Interviewer: A tyrosine sits on a strand of our target, the UPF0301 protein REIFOR_01066 from Saccharospirillaceae, and a 91-residue minibinder is modelled against it.

The target reads: MNLSHHFLIAMPSMADPEFAGTVSYILQHDAQGAMGVIINRPSSYRLAEICESASISPVDALTGEHGVHLGGPVSSEQGFVLHRLSERVWQGSVDNGNLGLTTSTDILQALAQGEGPSDYIFCLGYSGWSEGQLEEELKQNAWLTVAADNDIIFAAEDASKYQRALTLLGIDIAALSGHGGQA

The starting binder reads: MLSEEEKKKIAEKEIKQYASLKILMLFARPDYKDEKSKAYKGFEELFKELKELNKENGLSFDEHMKNVFKDFNFSKSELSFLKKIYKKVKQ

Predicted structure:
């Protein structure tokens, strides 16, 4: 099972309050585990504040107003940019052939100058699963899975992302609160 | 046809990509600093593997790790830990 470039959609039974109501994008999933970011948890921070703390100035006004997401509990003090791939190479970047995840300041400098990737979300922290953990959580019905859709990832309104991800599966959010057996 | 220099450059990028993904996955384990943990042993095994991959491709393990440490903006605590593992594995 390889869930790279998939969404994990938290089921209502999700006990962990960190993940309740979330959609996560999985960048990497293999025999040794998984890693990804929550795409629908906004913070009160704007990217202008991140740039200021990194001594990056001046900042393009659209970049400065961009929201900052809470991507997960791992390295929650550090910024990770999930972005569309292009010919440009970033210093500290990994990718799965579909999207890139970059932590180096060169991408933030480029964004501040209006020269960064056109589609991105900025996350503080990321999420990880140890060997066998995601598979066990799937057996326990903690998550629904679906192939990722970039328009959902990069949508401006976080509040709609959960239902939009369910819609990829043909599921209405109300159906999740019912006892199974509808089909 | 790719030259030997082009093959080395591709290998260098692929090894760095692999290393960085695995480091991020291992840091997700809260017990990684515990020398008895599976995560700690996973870091040792990874760095031993990276040493062999660099050697097999005619690349420097020391330069590889220097670039990973420099490029990925790890925290001070994370870098201290990675450097500890590097020193353990280095020959």
């Amino acid at each position: 099972m390889n869930l790279s470039h998939h969404f994990l959609i938290a089921m209502p039974s999700m006990a962990d309050p960190e993940f309740a109501g979330t959609v996560s994008y999985i960048l990497q999933h293999d025999a040794q585990g998984a890693m990804g970011v929550i795409i629908n948890r906004p913070s009160s921070y704007r990217l202008a504040e991140i740039c200021e703390s990194a001594s990056i100035s001046p900042v393009d006004a659209l970049t400065g107003e961009h929201g900052v997401h809470l991507g997960g509990p791992v390295s929650s003090e550090q910024g990770f940019v999930l972005h569309r791939l292009s010919e440009r190479v970033w210093q500290g970047s990994v990718d799965n052939g579909n999207l890139g995840l970059t932590t180096s300041t060169d991408i933030l400098q480029a964004l501040a100058q209006g020269e960064g990737p056109s589609d991105y979300i900025f996350c503080l922290g990321y999420s990880g699963w140890s060997e066998g953990q995601l598979e066990e959580e799937l057996k326990q019905n903690a998550w629904l899975t679906v192939a990722a859709d970039n328009d959902i990832i990069f949508a401006a309104e976080d509040a709609s992302k959960y239902q939009r991800a369910l819609t990829l599966l043909g599921i209405d959010i109300a159906a999740l609160s019912g006892h199974g057996g509808q089909a | 046809m790719l030259s030997e220099e082009e093959k080395k450059k591709i290998a260098e990028k692929e090894i760095k990509q692999y290393a960085s993904l695995k480091i991020l996955m291992l840091f997700a384990r809260p017990d990684y600093k515990d020398e008895k943990s599976k995560a700690y042993k996973g870091f040792e095994e990874l760095f031993k593997e990276l040493k062999e991959l660099n050697k097999e491709n005619g690349l420097s393990f020391d330069e590889h790790m220097k670039n990973v440490f420099k490029d990925f903006n790890f925290s001070k605590s994370e870098l201290s830990f990675l450097k500890k593992i590097y020193k353990k594995v280095k020959q």

How do they meet?

Designer: Every structure and outcome here is computed, not measured. That tyrosine is Y126. The binder's first helix lies along it and nearby strands, while the end of its third helix and the following loop meet target residues around G92 and T103.

Interviewer: Begin with L24I. Binder L24 rests against target M35 and Y126, and its backbone hydrogen-bonds to Y126. How would you characterise the effect?

Designer: Very unfavourable: predicted binding suffers badly. The candidate has no reliable placement on the target. Isoleucine branches right beside the backbone, so it may fit this spot poorly despite being as hydrophobic as leucine.

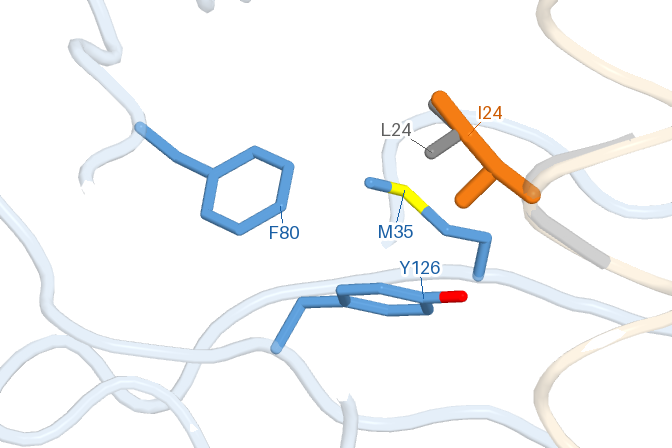
L24I beside target M35, F80 and Y126, with the old side chain gray, the new one orange and target residues blue. Only one of the repeated predictions is pictured each time, with dashes for its possible hydrogen bonds; a bond that most other predictions lack is treated as absent in the text.

Interviewer: Take F72I+F74W. Binder F72 covers target G92, S93, V94 and T103, while F74 only grazes Q78. Is binding increased, decreased or unchanged?

Designer: Sharply decreased, by prediction. I72 keeps G92 and T103 but loses S93 and V94, and W74 still just grazes Q78. Losing the broad ring at 72 is a plausible cause, though the swaps aren't separated.

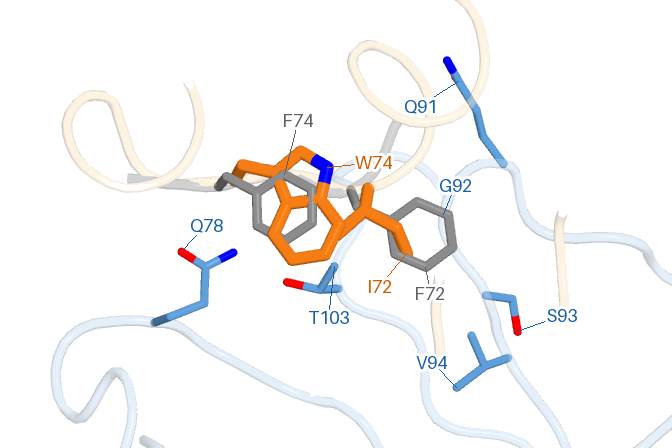
F72I+F74W with target Q78, Q91 to V94, and T103.

Interviewer: In Q17S, the original glutamine leans on target V94 and hydrogen-bonds to the backbone of D95. Does this candidate hold more firmly than the current lead?

Designer: No, it's expected to hold less firmly. S17 hardly reaches either residue. Serine is polar too, but probably too short to span the gap.

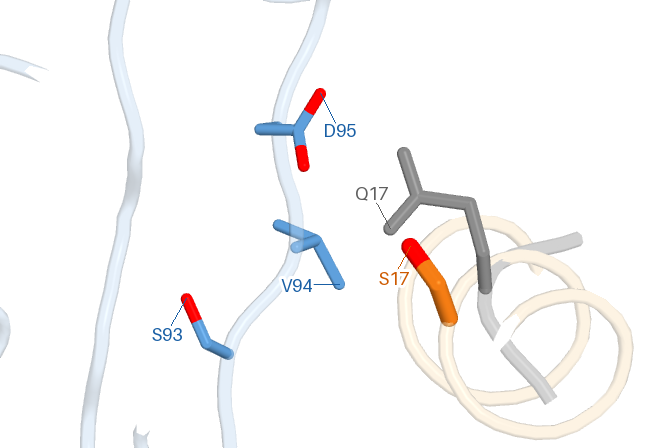
Q17S with target S93, V94 and D95.

Interviewer: F72Y adds a hydroxyl to the ring lying over target G92 to V94 and T103. What's the effect?

Designer: Unfavourable: modelled binding suffers. Y72 keeps those contacts and hydrogen-bonds to the S93 backbone, and binder L21 gains target M35. The contacts don't explain the decline. Perhaps the new bond doesn't repay the cost of stripping water from the hydroxyl.

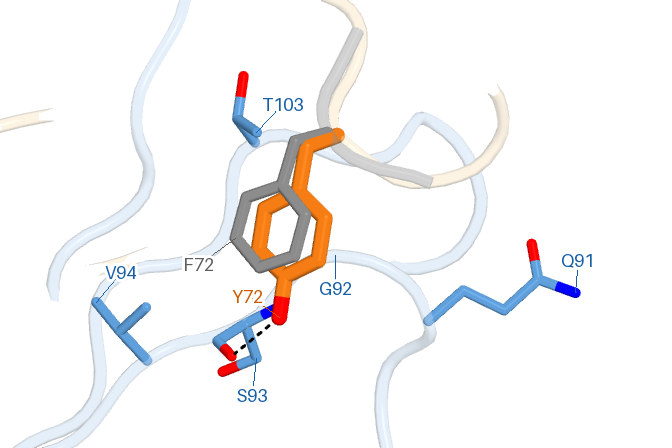
F72Y with target Q91 to V94 and T103.

Interviewer: How would you classify Q17Y+F27I? Binder Q17 engages target V94 and D95, and F27 skims V74 and Y126.

Designer: Predicted binding is greatly decreased. Y17 makes only glancing contact, without the hydrogen bond, and I27 stays marginal. Binder M25 gains target Q32, but L21 loses V94 and A28 loses G128. The helix may sit differently, though I can't pin that on either swap.

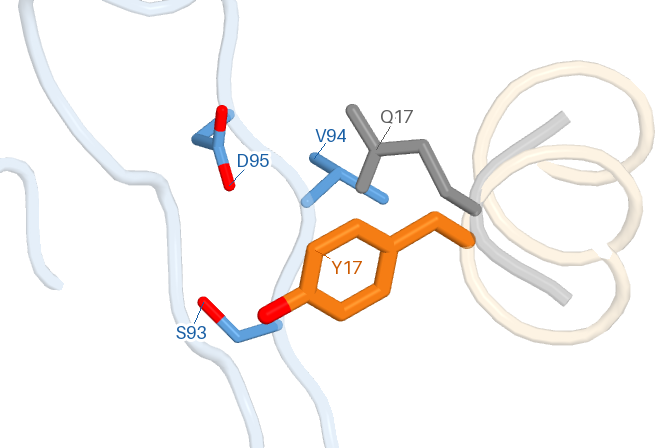
Q17Y with target S93, V94 and D95.

Interviewer: F74D replaces a binder loop residue that only brushes target Q78. Is the target held more firmly?

Designer: No, far less firmly in the prediction, with no dependable bound arrangement. So light a contact doesn't explain that. F74 may support the binder's own fold, which a small, charged aspartate would do poorly.

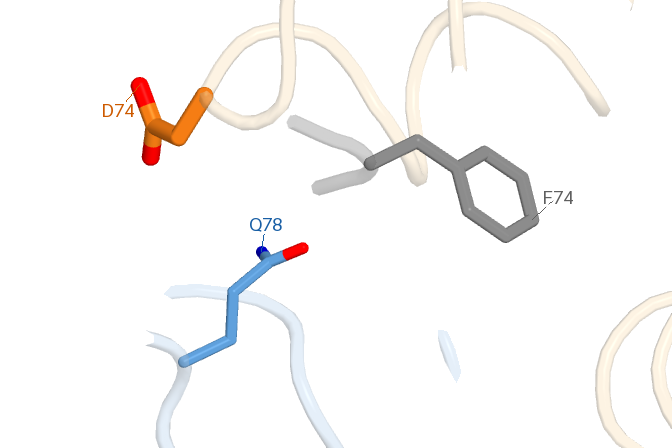
F74D laid onto the earlier design's pose, with target Q78.

Interviewer: What about D71S? That binder aspartate sits against target Q91.

Designer: Neutral: computed binding is essentially unaltered, so the current lead stays. S71 keeps the contact and adds a hydrogen bond to the Q91 backbone. The negative charge appears dispensable here.

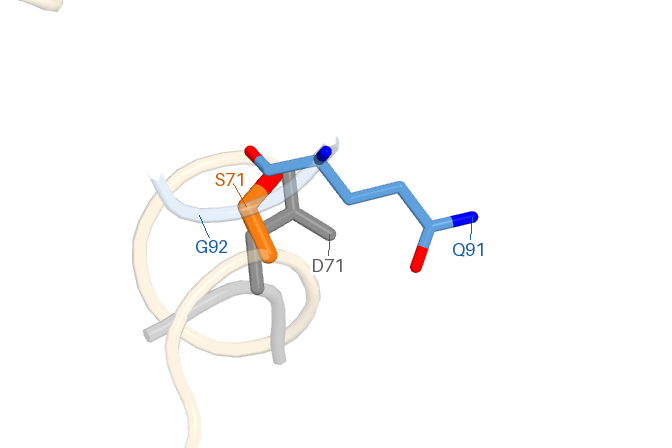
D71S with target Q91 and G92.

Interviewer: Consider F72T+N73D. F72 covers the target's G92 to V94 stretch and T103. N73 touches T103, hydrogen-bonds to its backbone, and bonds to Q78 through its own backbone. Up, down or unchanged?

Designer: Far down, as modelled, and no trustworthy complex emerges. Threonine offers much less surface than phenylalanine, and aspartate lacks asparagine's side-chain hydrogen-bond donor. Either could be responsible.

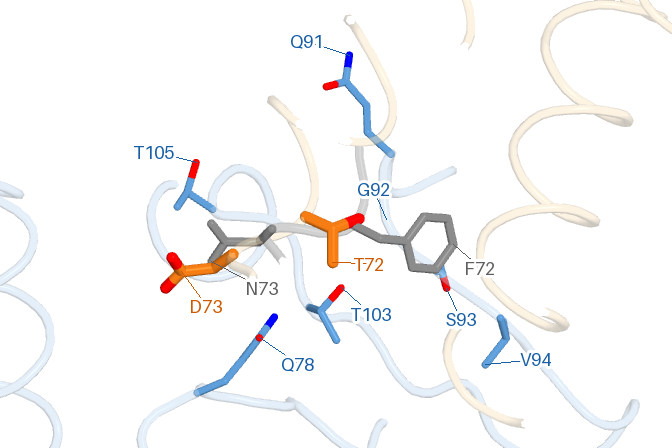
F72T+N73D with target Q78, Q91 to V94, T103 and T105.

Interviewer: I'm curious about F72E, at that same ring over target G92 to V94 and T103. Any firmer?

Designer: No, it's predicted to be much weaker, and its position on the target is uncertain. A carboxylate would likely be partly buried with no positive partner. This single swap shows how sensitive position 72 is.

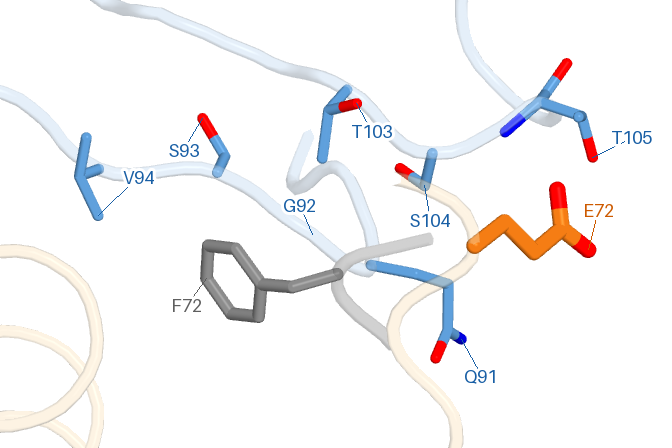
F72E laid onto the earlier design's pose, with target Q91 to V94 and T103 to T105.

Interviewer: Characterise L24W+M25T. Binder L24 meets target M35 and Y126, and M25 spreads across Q28, G33, A34 and M35.

Designer: Strongly unfavourable for predicted binding. W24 keeps leucine's contacts and reaches F80, but T25 touches only G33, and binder K22 loses its hydrogen bond to target Q32. Tryptophan may crowd the site, threonine may leave a gap, or both.

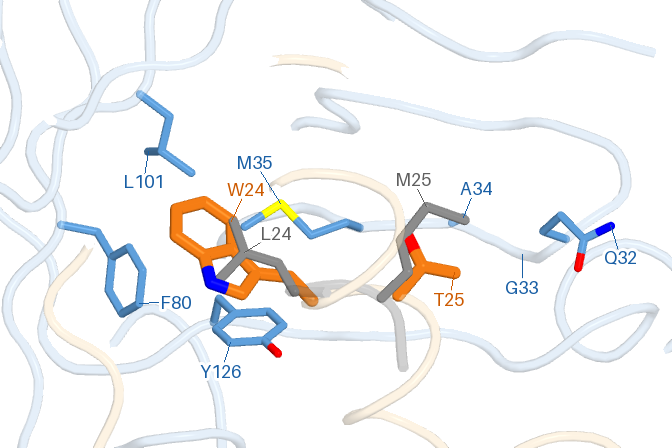
L24W+M25T with target Q32 to M35, F80, L101 and Y126.

Interviewer: And how do you classify L21I? This binder leucine nestles against target Q28 and V94.

Designer: About unchanged, by prediction, and it isn't adopted. I21 touches the same residues. Position 21 seems to have room for the branching that position 24 doesn't accept.

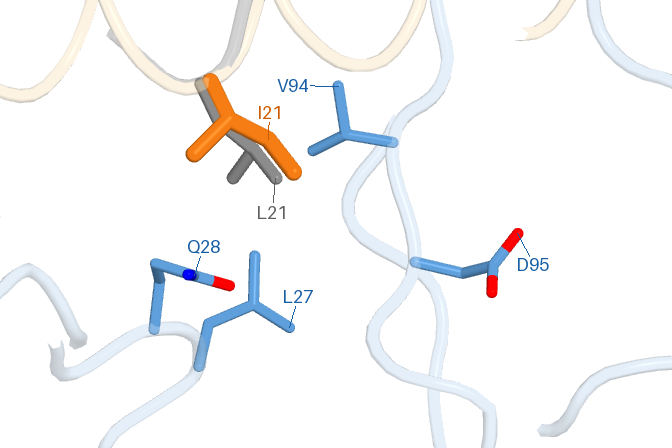
L21I with target L27, Q28, V94 and D95.

Interviewer: In R29L+D71Q, binder R29 starts against target S130 and D71 against Q91. Does the grip tighten?

Designer: No, it's expected to loosen greatly. L29 keeps S130, Q71 adds G92, and binder Q17 gains contact with D95. However, binder F72 loses S93 and N73 no longer rests against T103. That region may be disturbed, or leucine may suit its polar surroundings poorly. The pair leaves it open.

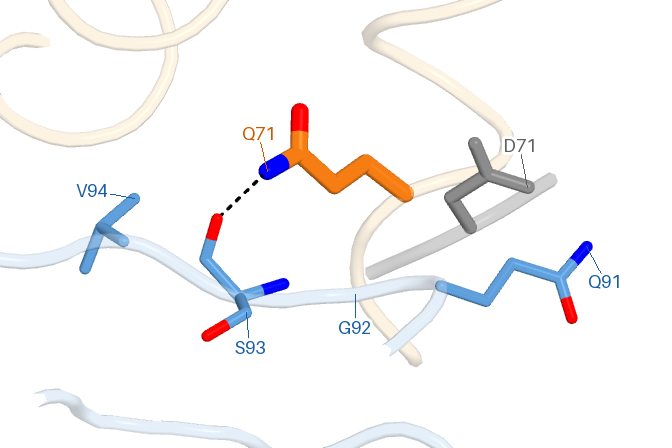
D71Q with target Q91 to V94.

Interviewer: What is the effect of R29Q, on the binder loop arginine that meets target S130?

Designer: Favourable: predicted binding improves, and this becomes the current lead. Q29 still meets S130, so the contacts don't account for the gain. A shorter, neutral, polar side chain may simply settle there more easily.

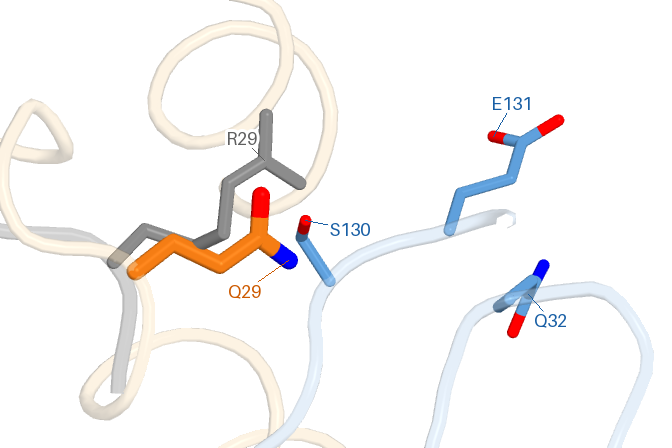
R29Q with target Q32, S130 and E131.

Interviewer: On that lead, classify L21Y+M25R. L21 touches target Q28 and V94, and M25 touches Q28, G33 and M35.

Designer: Computed binding is heavily decreased, despite many new contacts. Y21 adds L27, M35 and a hydrogen bond to the D95 backbone. R25 hydrogen-bonds to Q28 and the G33 backbone and forms a salt bridge with D30, while binder K22 loses its own bridge to D30. That bridge may merely have changed hands, and bulky polar groups may be costly to bury here.

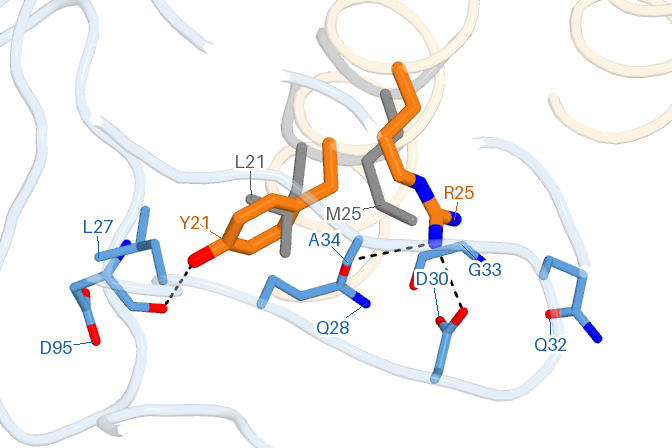
L21Y+M25R with target L27, Q28, D30, Q32 to A34, and D95.

Interviewer: With S20G+L21I, binder S20 starts out skimming target V94, and L21 meets Q28 and V94. Firmer than the current lead?

Designer: Yes, firmer by prediction, so both swaps are kept. G20 and I21 contact what their predecessors did. Elsewhere, binder M25 gains target Q32, D71 forms a backbone-to-backbone hydrogen bond with G92, and the F72 backbone bonds to T103, though F72 and N73 lose their packing against T103. Glycine may let the helix settle differently. L21I alone was neutral on the earlier lead, which hints at S20G, but that swap is never tested alone.

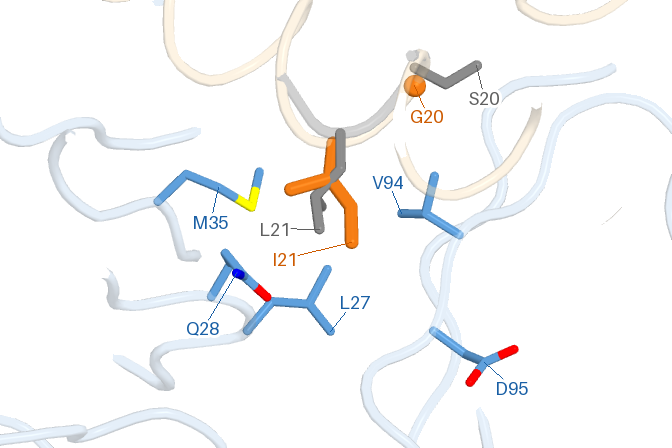
S20G+L21I with target L27, Q28, M35, V94 and D95.

Interviewer: Which design is best overall?

Designer: The one carrying S20G+L21I+R29Q. It's predicted to bind far better than the start, with a confidently modelled interface.

Its sequence is: MLSEEEKKKIAEKEIKQYAGIKILMLFAQPDYKDEKSKAYKGFEELFKELKELNKENGLSFDEHMKNVFKDFNFSKSELSFLKKIYKKVKQ

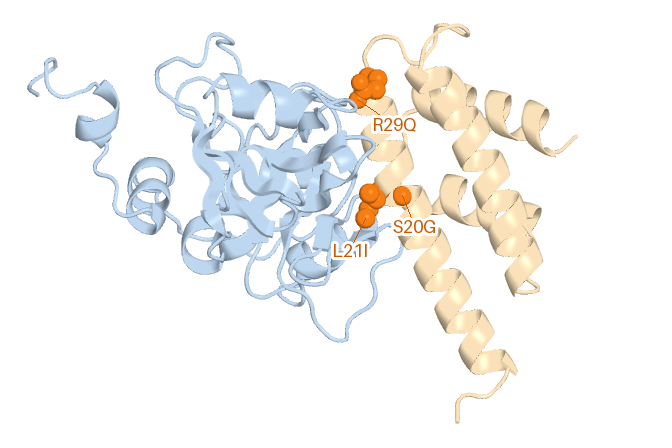
The final complex, with the target pale blue, the binder pale orange and side chains that differ from the start as orange spheres.

Interviewer: So what does this target want from a binder?

Designer: The predictions favor closely fitted hydrophobic side chains: leucine at binder position 24 against target M35 and Y126, phenylalanine at 72 over G92 to V94, and leucine or isoleucine at 21 by Q28 and V94. Methionine at 25 looks worth keeping, though it was only replaced in pairs.

Around these, they favor glutamine at 17, long enough to reach target D95, glutamine over arginine at 29, and glycine at 20 alongside I21. The best design also keeps binder K22 paired with target D30 and N73 bonded to Q78 and T103. Position 71 accepts aspartate or serine.

They argue against isoleucine at 24, serine at 17, a hydroxyl or negative charge at 72, and aspartate in place of F74, however little that residue touches the target. Extra hydrogen bonds alone don't guarantee better predicted binding.